# Reading a minibinder's interface with the CI repressor

The binder covers a largely helical surface of the CI repressor, where leucines and other nonpolar side chains lie among charged residues and short loops. It is an 80-residue minibinder with three helices.

Target sequence: MAATPYHDWYLAEWLETLRLKQADLARLTDWDKRKVSHLVSGKQPYRRDEVNEAAFALNIQPFELLMPPERAMALRQLYASSLTIAAETQSPYVAEPPADPISTIRKSA

Starting binder: SMDAMLDILFLPEVNLLDKYGISDSATIADMADRRAERVVQKEFPGLSPGEKRRMHAEIKQQLIAKIKAKLRERARARNQ

Predicted starting complex, target first:
């Protein structure tokens, strides 16, 4: 286990949680097996592009790689709860479940 | 064949949801939305933007249904 003085990533934990093997990550990113092994073990420091590429391969947000999967999922549930509350306050007389969260345009955020 | 492709691709999302006991529709829809976007980008890159939006919406709805069904299946297996 390598100790770092800076924020570390949780690539190994995400693979385990998603039940994906290092070979799956290699195939999805087109990284060779040695690079995957070194990034997962922490023998090689990760770069911004590798955070983006790994996140895309795992179908998670890049910032989620920088937190334990448990915390990322708690945040997703908190976000989902806020959307449900907002929808319910806008349509108090119609008892229908939210169909889908509408993709938000992030230009003002 | 799309149904068969999606049957393979959604399992990581189910594993994540199942591990943390998450079944709320909004979270499932958000995860399905992201997977649908990736499928459209990878498997249907030649579609027009309008066609991509329609394909994305169709794939998303199929994924939501598959994820919910698989979670129910796994919950029943645990009760046996």
């Amino acid at each position: 286990m390598a100790a770092t003085p800076y924020h570390d990533w949780y690539l190994a934990e995400w693979l385990e949680t998603l039940r994906l093997k290092q070979a799956d990550l290699a195939r999805l990113t087109d990284w060779d097996k040695r690079k995957v092994s070194h990034l997962v073990s922490g023998k090689q420091p990760y770069r911004r592009d590798e955070v983006n590429e790994a996140a895309f391969a795992l179908n998670i947000q890049p910032f989620e790689l920088l937190m334990p999967p448990e915390r990322a999922m708690a945040l997703r549930q908190l976000y989902a709860s806020s959307l449900t509350i907002a929808a319910e306050t806008q349509s108090p007389y119609v008892a229908e479940p939210p169909a889908d969260p509408i993709s938000t345009i992030r230009k003002s955020a | 064949s799309m149904d068969a492709m999606l049957d393979i691709l959604f399992l990581p999302e189910v594993n994540l949801l199942d591990k943390y006991g998450i079944s709320d529709s909004a979270t499932i829809a958000d995860m399905a939305d992201r997977r649908a976007e990736r499928v459209v980008q990878k498997e249907f890159p030649g579609l027009s933007p309008g066609e991509k939006r329609r394909m994305h919406a169709e794939i998303k709805q199929q994924l939501i249904a598959k994820i919910k069904a698989k979670l129910r299946e796994r919950a029943r297996a645990r009760n046996q």

All structures here are models, and every verdict on binding is a prediction drawn from the score of a modeled interface, with nothing measured. Each trial mutates the reference, meaning the best design so far, and is compared with it. Mutations are always in the binder, and target residues are identified as such.

## Trial 1: N15S and L16F

What happens when two neighbors in helix 1 change size? The variant ranks lower than the reference. N15 hydrogen-bonds to the backbone of target L18 and touches target R19, while L16 rests against target W14, L18 and M73. Serine shortens the reach and phenylalanine adds bulk, but the variant has no reliable placement to show which matters.

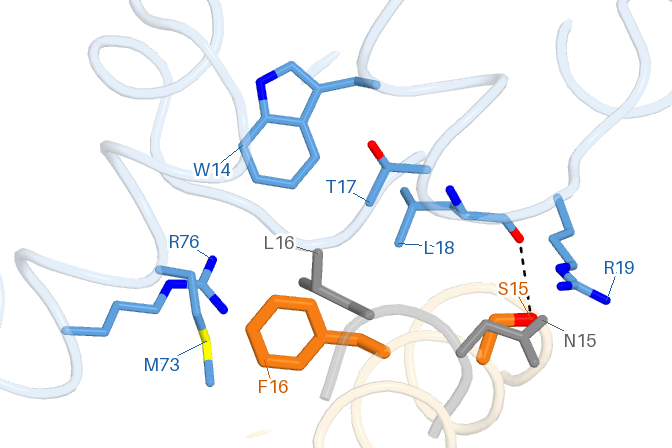
N15S and L16F near target W14, L18, R19 and M73, with old side chains gray, new ones orange and target residues blue. In every panel, a dashed line is a polar contact in that particular model; the description keeps to bonds found in a majority of the models.

## Trial 2: Y20M and D24F

How do methionine in helix 1 and phenylalanine in the following loop fare? They come out behind in the prediction. In the reference, Y20 lies across target T17, P69, E70 and M73, and D24 hydrogen-bonds to target Q77. The mutations remove a broad ring and a polar partner, and the model cannot position the binder with confidence.

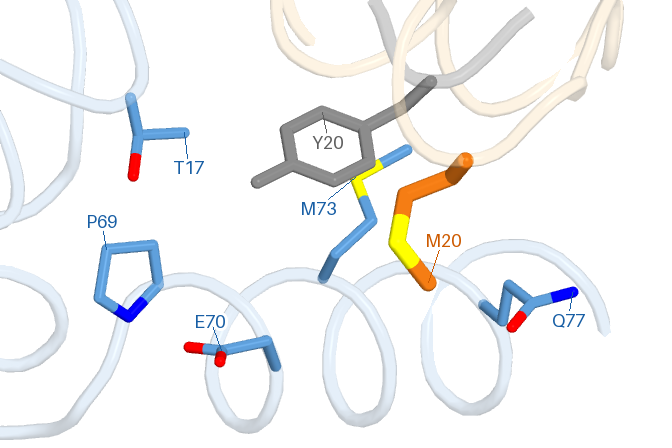
Y20M beside target T17, P69, E70 and M73.

## Trial 3: R38K

What does exchanging one positive side chain for another do in helix 2? The score is about level, so the reference stays. Like arginine, K38 hydrogen-bonds to the backbone of target F56 and packs against target F56 and N59. It lacks arginine's hydrogen bond to target N59, which seems dispensable here.

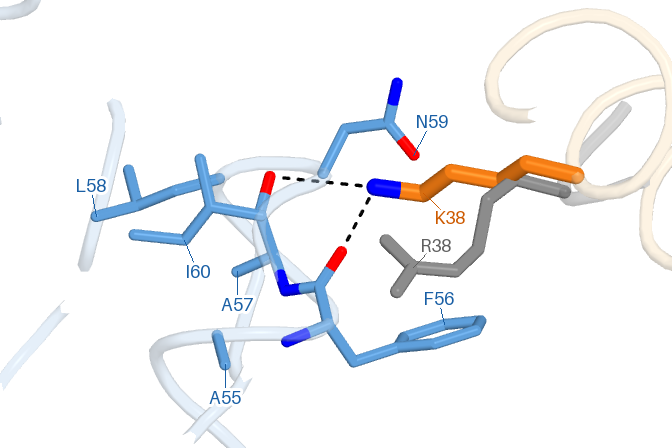
R38K alongside target F56 and N59.

## Trial 4: D24V and T27L

What follows from making the loop and early helix 2 more hydrophobic? This pair is inferior by the score. Valine cannot make the hydrogen bond from D24 to target Q77, and leucine enlarges T27, which only grazes target R76, Q77 and A80. With the variant's position uncertain, neither change can be singled out.

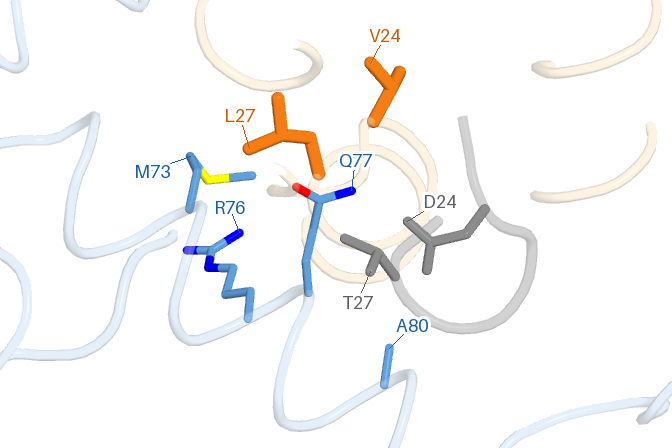
D24V and T27L overlaid on the reference pose near target R76, Q77 and A80.

## Trial 5: R35Q

How does a neutral amide compare with arginine in helix 2? The two rank about equally. R35 leans on target N59, and Q35 keeps that contact while adding hydrogen bonds through both side chain and backbone. Binder R38 loses its own bond to target N59, which may offset the gain.

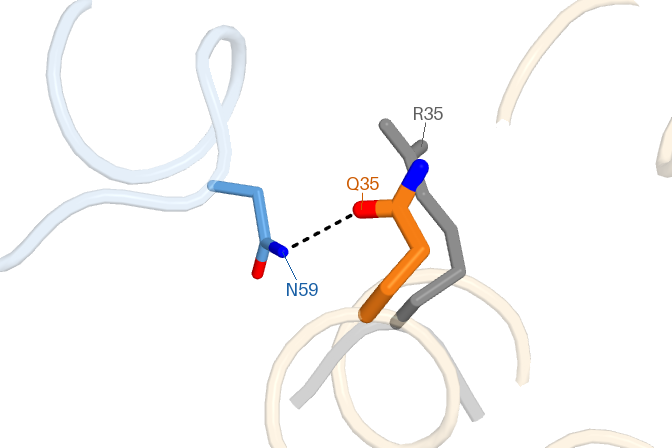
R35Q next to target N59.

## Trial 6: T27V and R74I

What do nonpolar replacements in helices 2 and 3 achieve? The prediction hardly moves. V27 firms up threonine's faint contact with target R76. I74 removes a positive charge near target R19 and makes no lasting contact itself. Against these plausible benefits, binder D24 loses its hydrogen bond to target Q77, and binder R38 loses those to target F56 and N59.

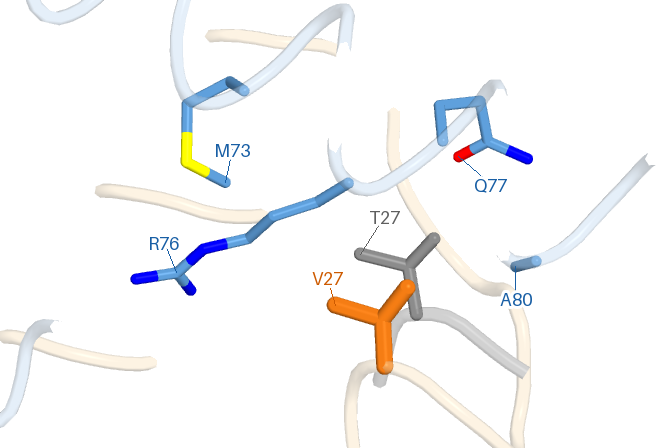
T27V facing target R76, Q77 and A80.

## Trial 7: Y20M and A29V

How does methionine at position 20 fare with valine in helix 2? The design ranks lower. It gives up the tyrosine ring that covers target T17, P69, E70 and M73, whereas A29 has no regular target contact to lose. No dependable pose emerges. Both Y20M variants fall behind, casting suspicion on that mutation, though neither isolates it.

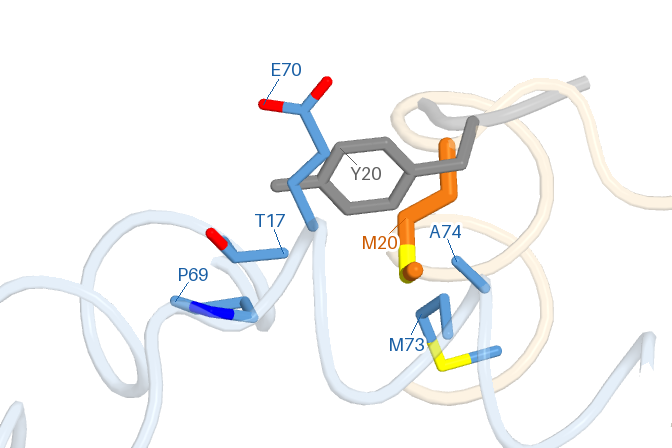
Y20M superimposed on the reference pose by target T17, P69, E70 and M73.

## Trial 8: D24E and I64L

What is the effect of two conservative swaps? The variant falls behind in the prediction. Glutamate keeps the charge of D24, the partner of target Q77, but extends it by one carbon. I64 in helix 3 makes no consistent target contact. The new complex is too uncertain for contacts to explain the drop.

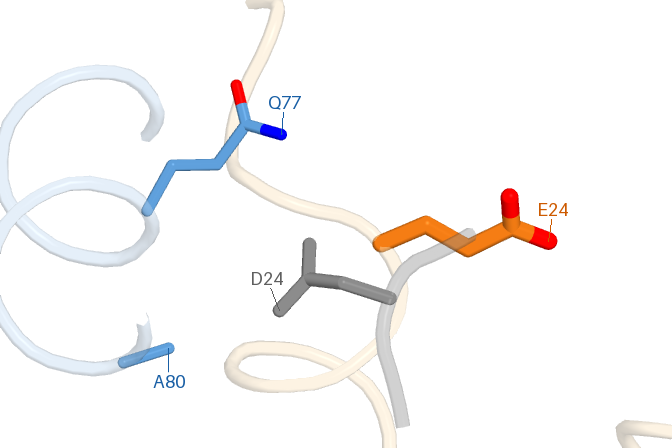
D24E overlaid on the reference pose near target Q77 and A80.

## Trial 9: L17K and D24I

What if helix 1 gains a charge while the loop loses one? The result is inferior by the score, with no trustworthy binding position. L17 only brushes target M73, and isoleucine cannot replace the hydrogen bond from D24 to target Q77. Lysine might also disturb the binder's own packing, but that is conjecture.

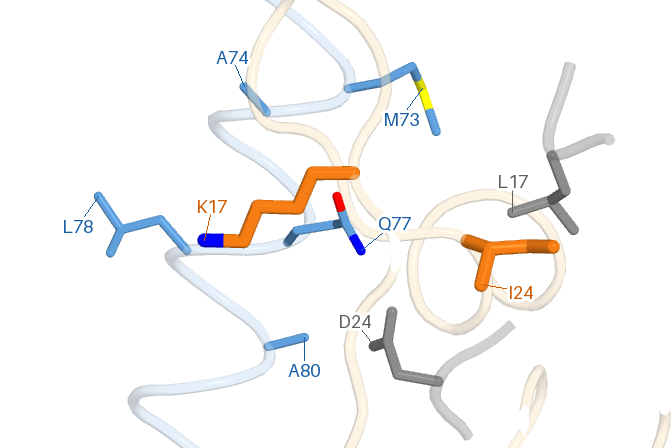
L17K and D24I placed on the reference pose beside target M73 and Q77.

## Trial 10: R35K

How does lysine perform at position 35? It ranks roughly level with the reference. K35 packs against target N59 as arginine does. Elsewhere, binder L16 picks up target T17 and binder R38 bonds to the backbone of target A55. In this pose, several long polar side chains seem to serve equally at position 35.

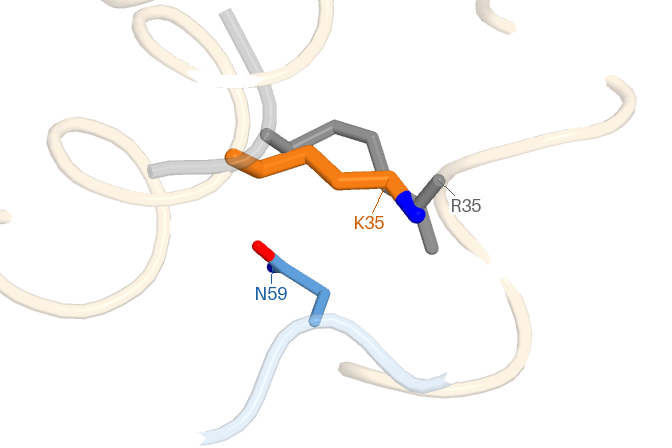
R35K beside target N59.

## Trial 11: Y20W and M31K

What comes of a larger ring in helix 1 and a new charge in helix 2? The pair ranks lower. Y20 and M31 both touch target M73, with Y20 also covering target T17, P69 and E70. Tryptophan may crowd this patch, or lysine may suit its methionine poorly. The model offers no firm pose to settle the matter.

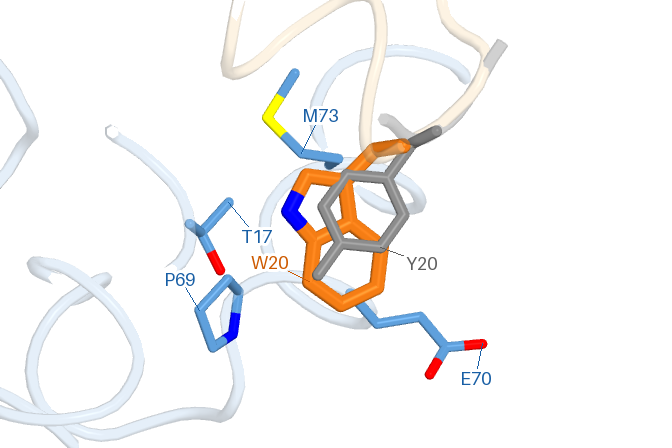
Y20W superimposed on the reference pose near target T17, P69, E70 and M73.

## Trial 12: I22Y and R34L

How do tyrosine in the loop and leucine in helix 2 compare with the originals? The score is essentially unchanged. Y22 keeps isoleucine's contacts with target M73 and Q77, while L34 touches target N59 where arginine touched target Q61. Binder P12 reaches target L20, and the backbones of binder M31 and R35 bond to target N59. Binder D24 and A26 lose target Q77 and A80, respectively, so gains and losses may cancel.

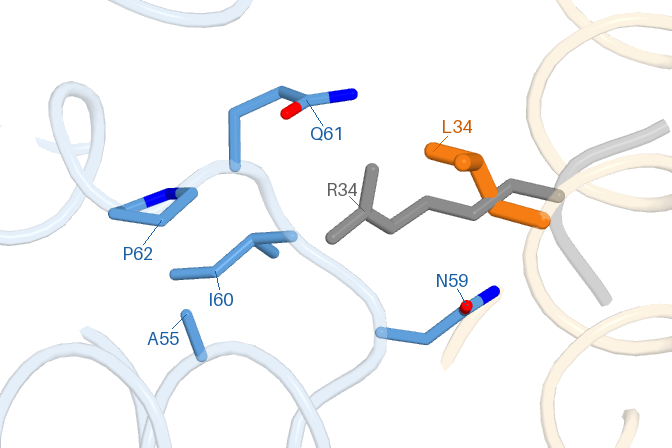
R34L near target N59 and Q61.

## Trial 13: D24F and K60Q

What does phenylalanine in the loop do alongside glutamine in helix 3? The design comes out behind in the prediction and lacks a convincing pose. Phenylalanine cannot form the bond from D24 to target Q77, and K60 has no stable target contact. Every D24 replacement ranks lower, but each has a companion mutation. Trials 6 and 12 lose the same bond without penalty, so the bond alone is an unlikely explanation.

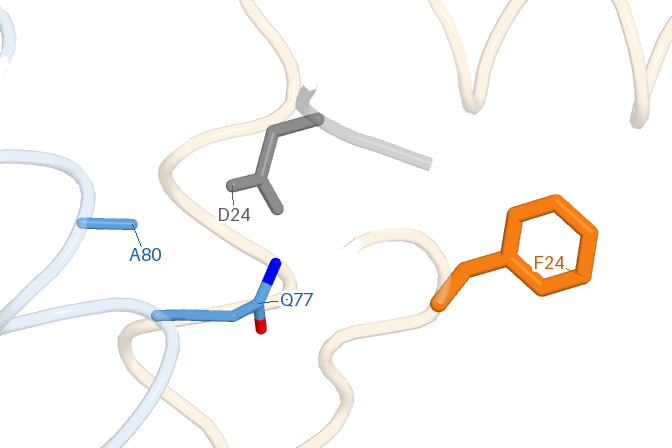
D24F overlaid on the reference pose by target Q77 and A80.

## Trial 14: F10L and P12V

What happens with two aliphatic replacements in helix 1? The variant comes out ahead in the prediction and becomes the reference. Position 10 has no steady target contact before or after. P12 touches target L18, whereas V12 meets target L18, L20 and L58, a hydrophobic cluster suited to a nonpolar side chain.

The binder also shifts. Its E13 packs against target N59, its M31 backbone bonds to that same residue, and its R35 bonds to the backbone of target A57. Binder L16 leaves target W14, and binder I22 leaves target M73 and Q77. The new seating may explain the gain, but neither mutation can take sole credit.

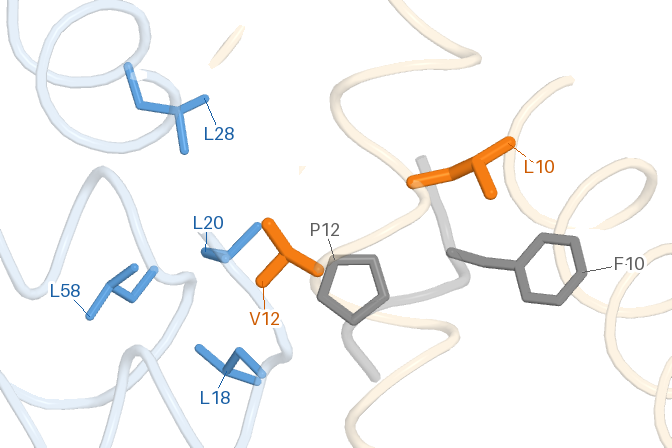
F10L and P12V with target L18, L20, L28 and L58.

## Trial 15: K19R and S25N

How do arginine in helix 1 and asparagine in helix 2 fare? They are superior by the score, and both carry forward. Binder R19 rests on target T17 as lysine does, and neither residue at position 25 holds a regular contact. Binder N15 gains a hydrogen bond to target R19. That may help, although the contacts do not reveal which mutation is responsible.

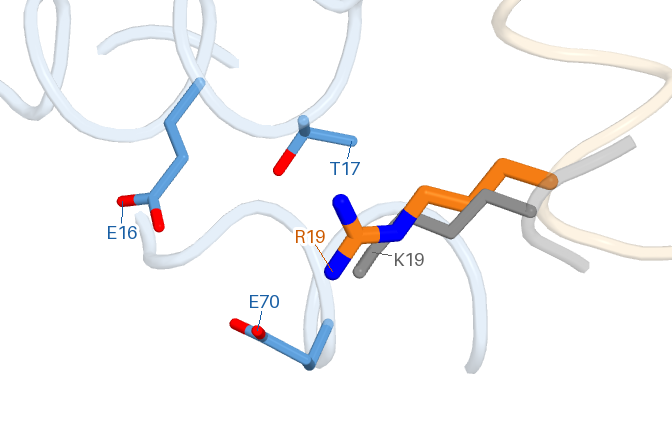
K19R near target E16, T17 and E70.

## Trial 16: V12P

What does returning proline to position 12 do? The design ranks far higher and becomes the reference. V12 touches target L18, L20 and L58, while P12 sits among target L20, L28 and L58. Binder R19 gains a hydrogen bond to the backbone of target T17, and binder R35 gains one to that of target F56. Binder N15 loses its bond to target R19, and binder Y20 leaves target T17.

This single mutation isolates proline's advantage, and its compact, rigid ring plausibly fits the leucines more snugly. The starting P12 reaches only target L18, so that fit appears to depend on the other mutations now present.

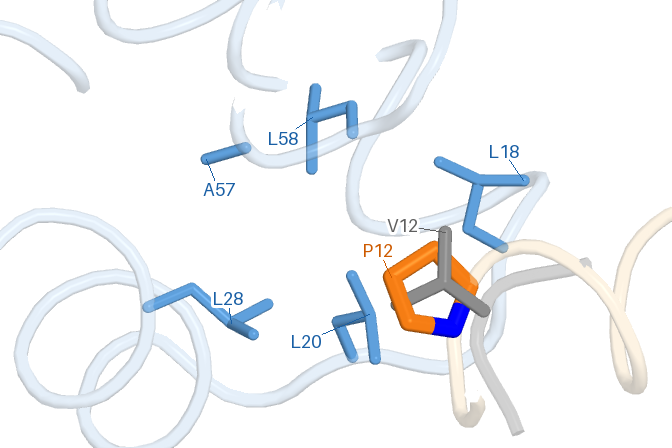
V12P amid target L18, L20, L28 and L58.

## Trial 17: R35Y

How does an aromatic side chain behave at position 35? It comes out far behind in the prediction. R35 now hydrogen-bonds to the backbone of target F56 and A57, but Y35 merely packs against target N59. The binder moves, and its P12 loses all three leucine contacts. Binder N15, L16 and Y20 gain contacts with target R19, W14 and T17, respectively, without making up the difference. Arginine probably anchors this pose, a role it lacks when glutamine and lysine match it in the starting design.

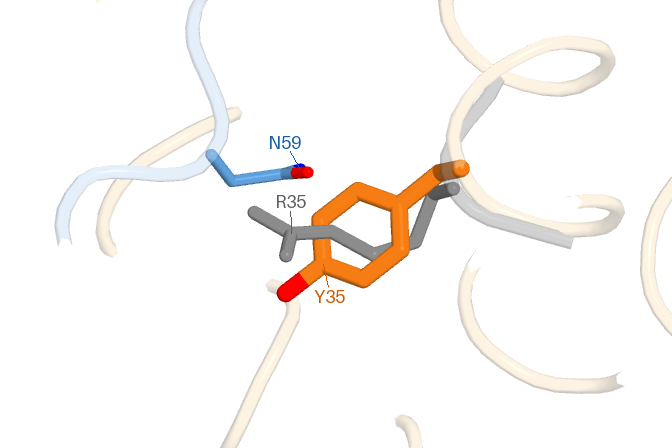
R35Y by target N59, with the old binder laid onto the new pose.

## Trial 18: E13Q and N15S

What follows from two modest polar changes in helix 1? The variant is far inferior by the score. S15 preserves asparagine's packing and hydrogen bond to the backbone of target L18. Q13 still touches target N59 but loses glutamate's hydrogen bond. Binder M31 and R34 also lose their bonds to target N59, binder R38 loses its salt bridge to target E53, and binder R19 nears the like charge of target R19.

New packing of binder I8 on target L28 and binder R35 on target N59 does not compensate. The disrupted network points toward E13Q, though it is never tested alone.

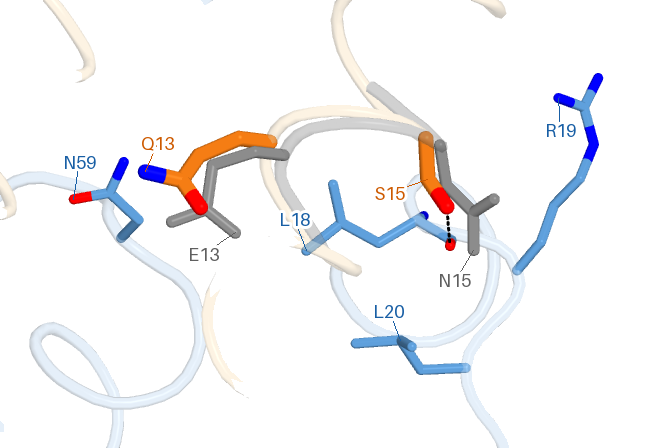
E13Q and N15S near target L18, R19 and N59.

## Trial 19: Y20R and R38E

What happens when helix 1 gains a positive charge and a charge in helix 2 is reversed? The design ranks far lower, with no reliable placement. In the reference, Y20 packs against target M73, while R38 lies on target F56 and forms a salt bridge with target E53. Glutamate would be expected to repel that acidic partner, and arginine may cover the methionine poorly. Either could contribute.

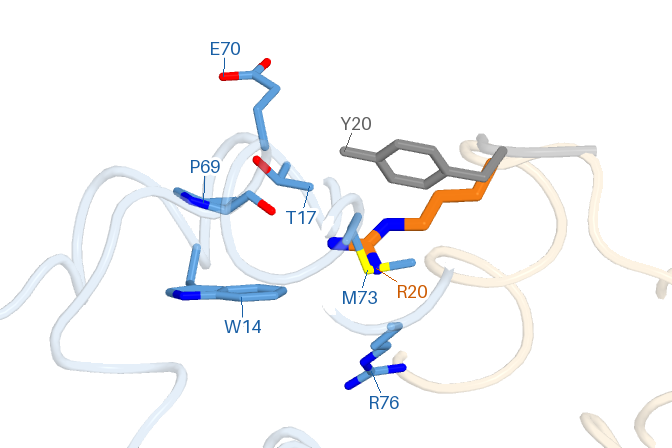
Y20R overlaid on the reference pose near target T17, P69, E70 and M73.

## What the target favors

The best design is the reference from trial 16, which carries F10L, K19R and S25N, with proline restored at position 12. It ranks far higher than the start, and its interface is confidently predicted.

Final binder: SMDAMLDILLLPEVNLLDRYGISDNATIADMADRRAERVVQKEFPGLSPGEKRRMHAEIKQQLIAKIKAKLRERARARNQ

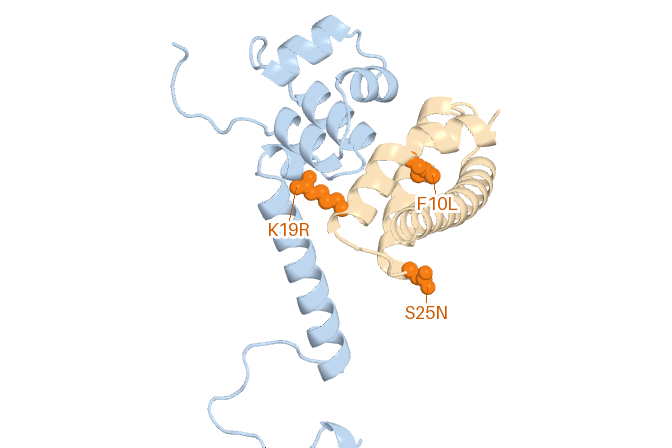
The final complex, with the target pale blue, the binder pale orange and side chains that differ from the start shown as orange spheres.

The predictions favor nonpolar packing along binder helix 1. Proline at position 12 fits among target L20, L28 and L58, supported by binder L11 on target L20. Binder L16 covers target L18 and M73, and the ring of binder Y20 also meets that methionine. Binder N15 and R19 supply hydrogen bonds to the backbone of target L18 and T17, respectively.

Polar partners are favored around target N59, which bonds to binder E13, R34 and the M31 backbone. Helix 2 presents long, positive side chains: R35 reaches the backbone of target F56 and A57, R38 pairs with target E53, and K42 pairs with target D30. Binder R34 also lies near the like charge of target R76, a possible liability.

In this final setting, the predictions most clearly disfavor tyrosine at position 35 and valine in place of proline at 12. Evidence from paired mutations also advises against neutralizing binder E13, making position 38 acidic, or replacing binder N15, Y20 or D24.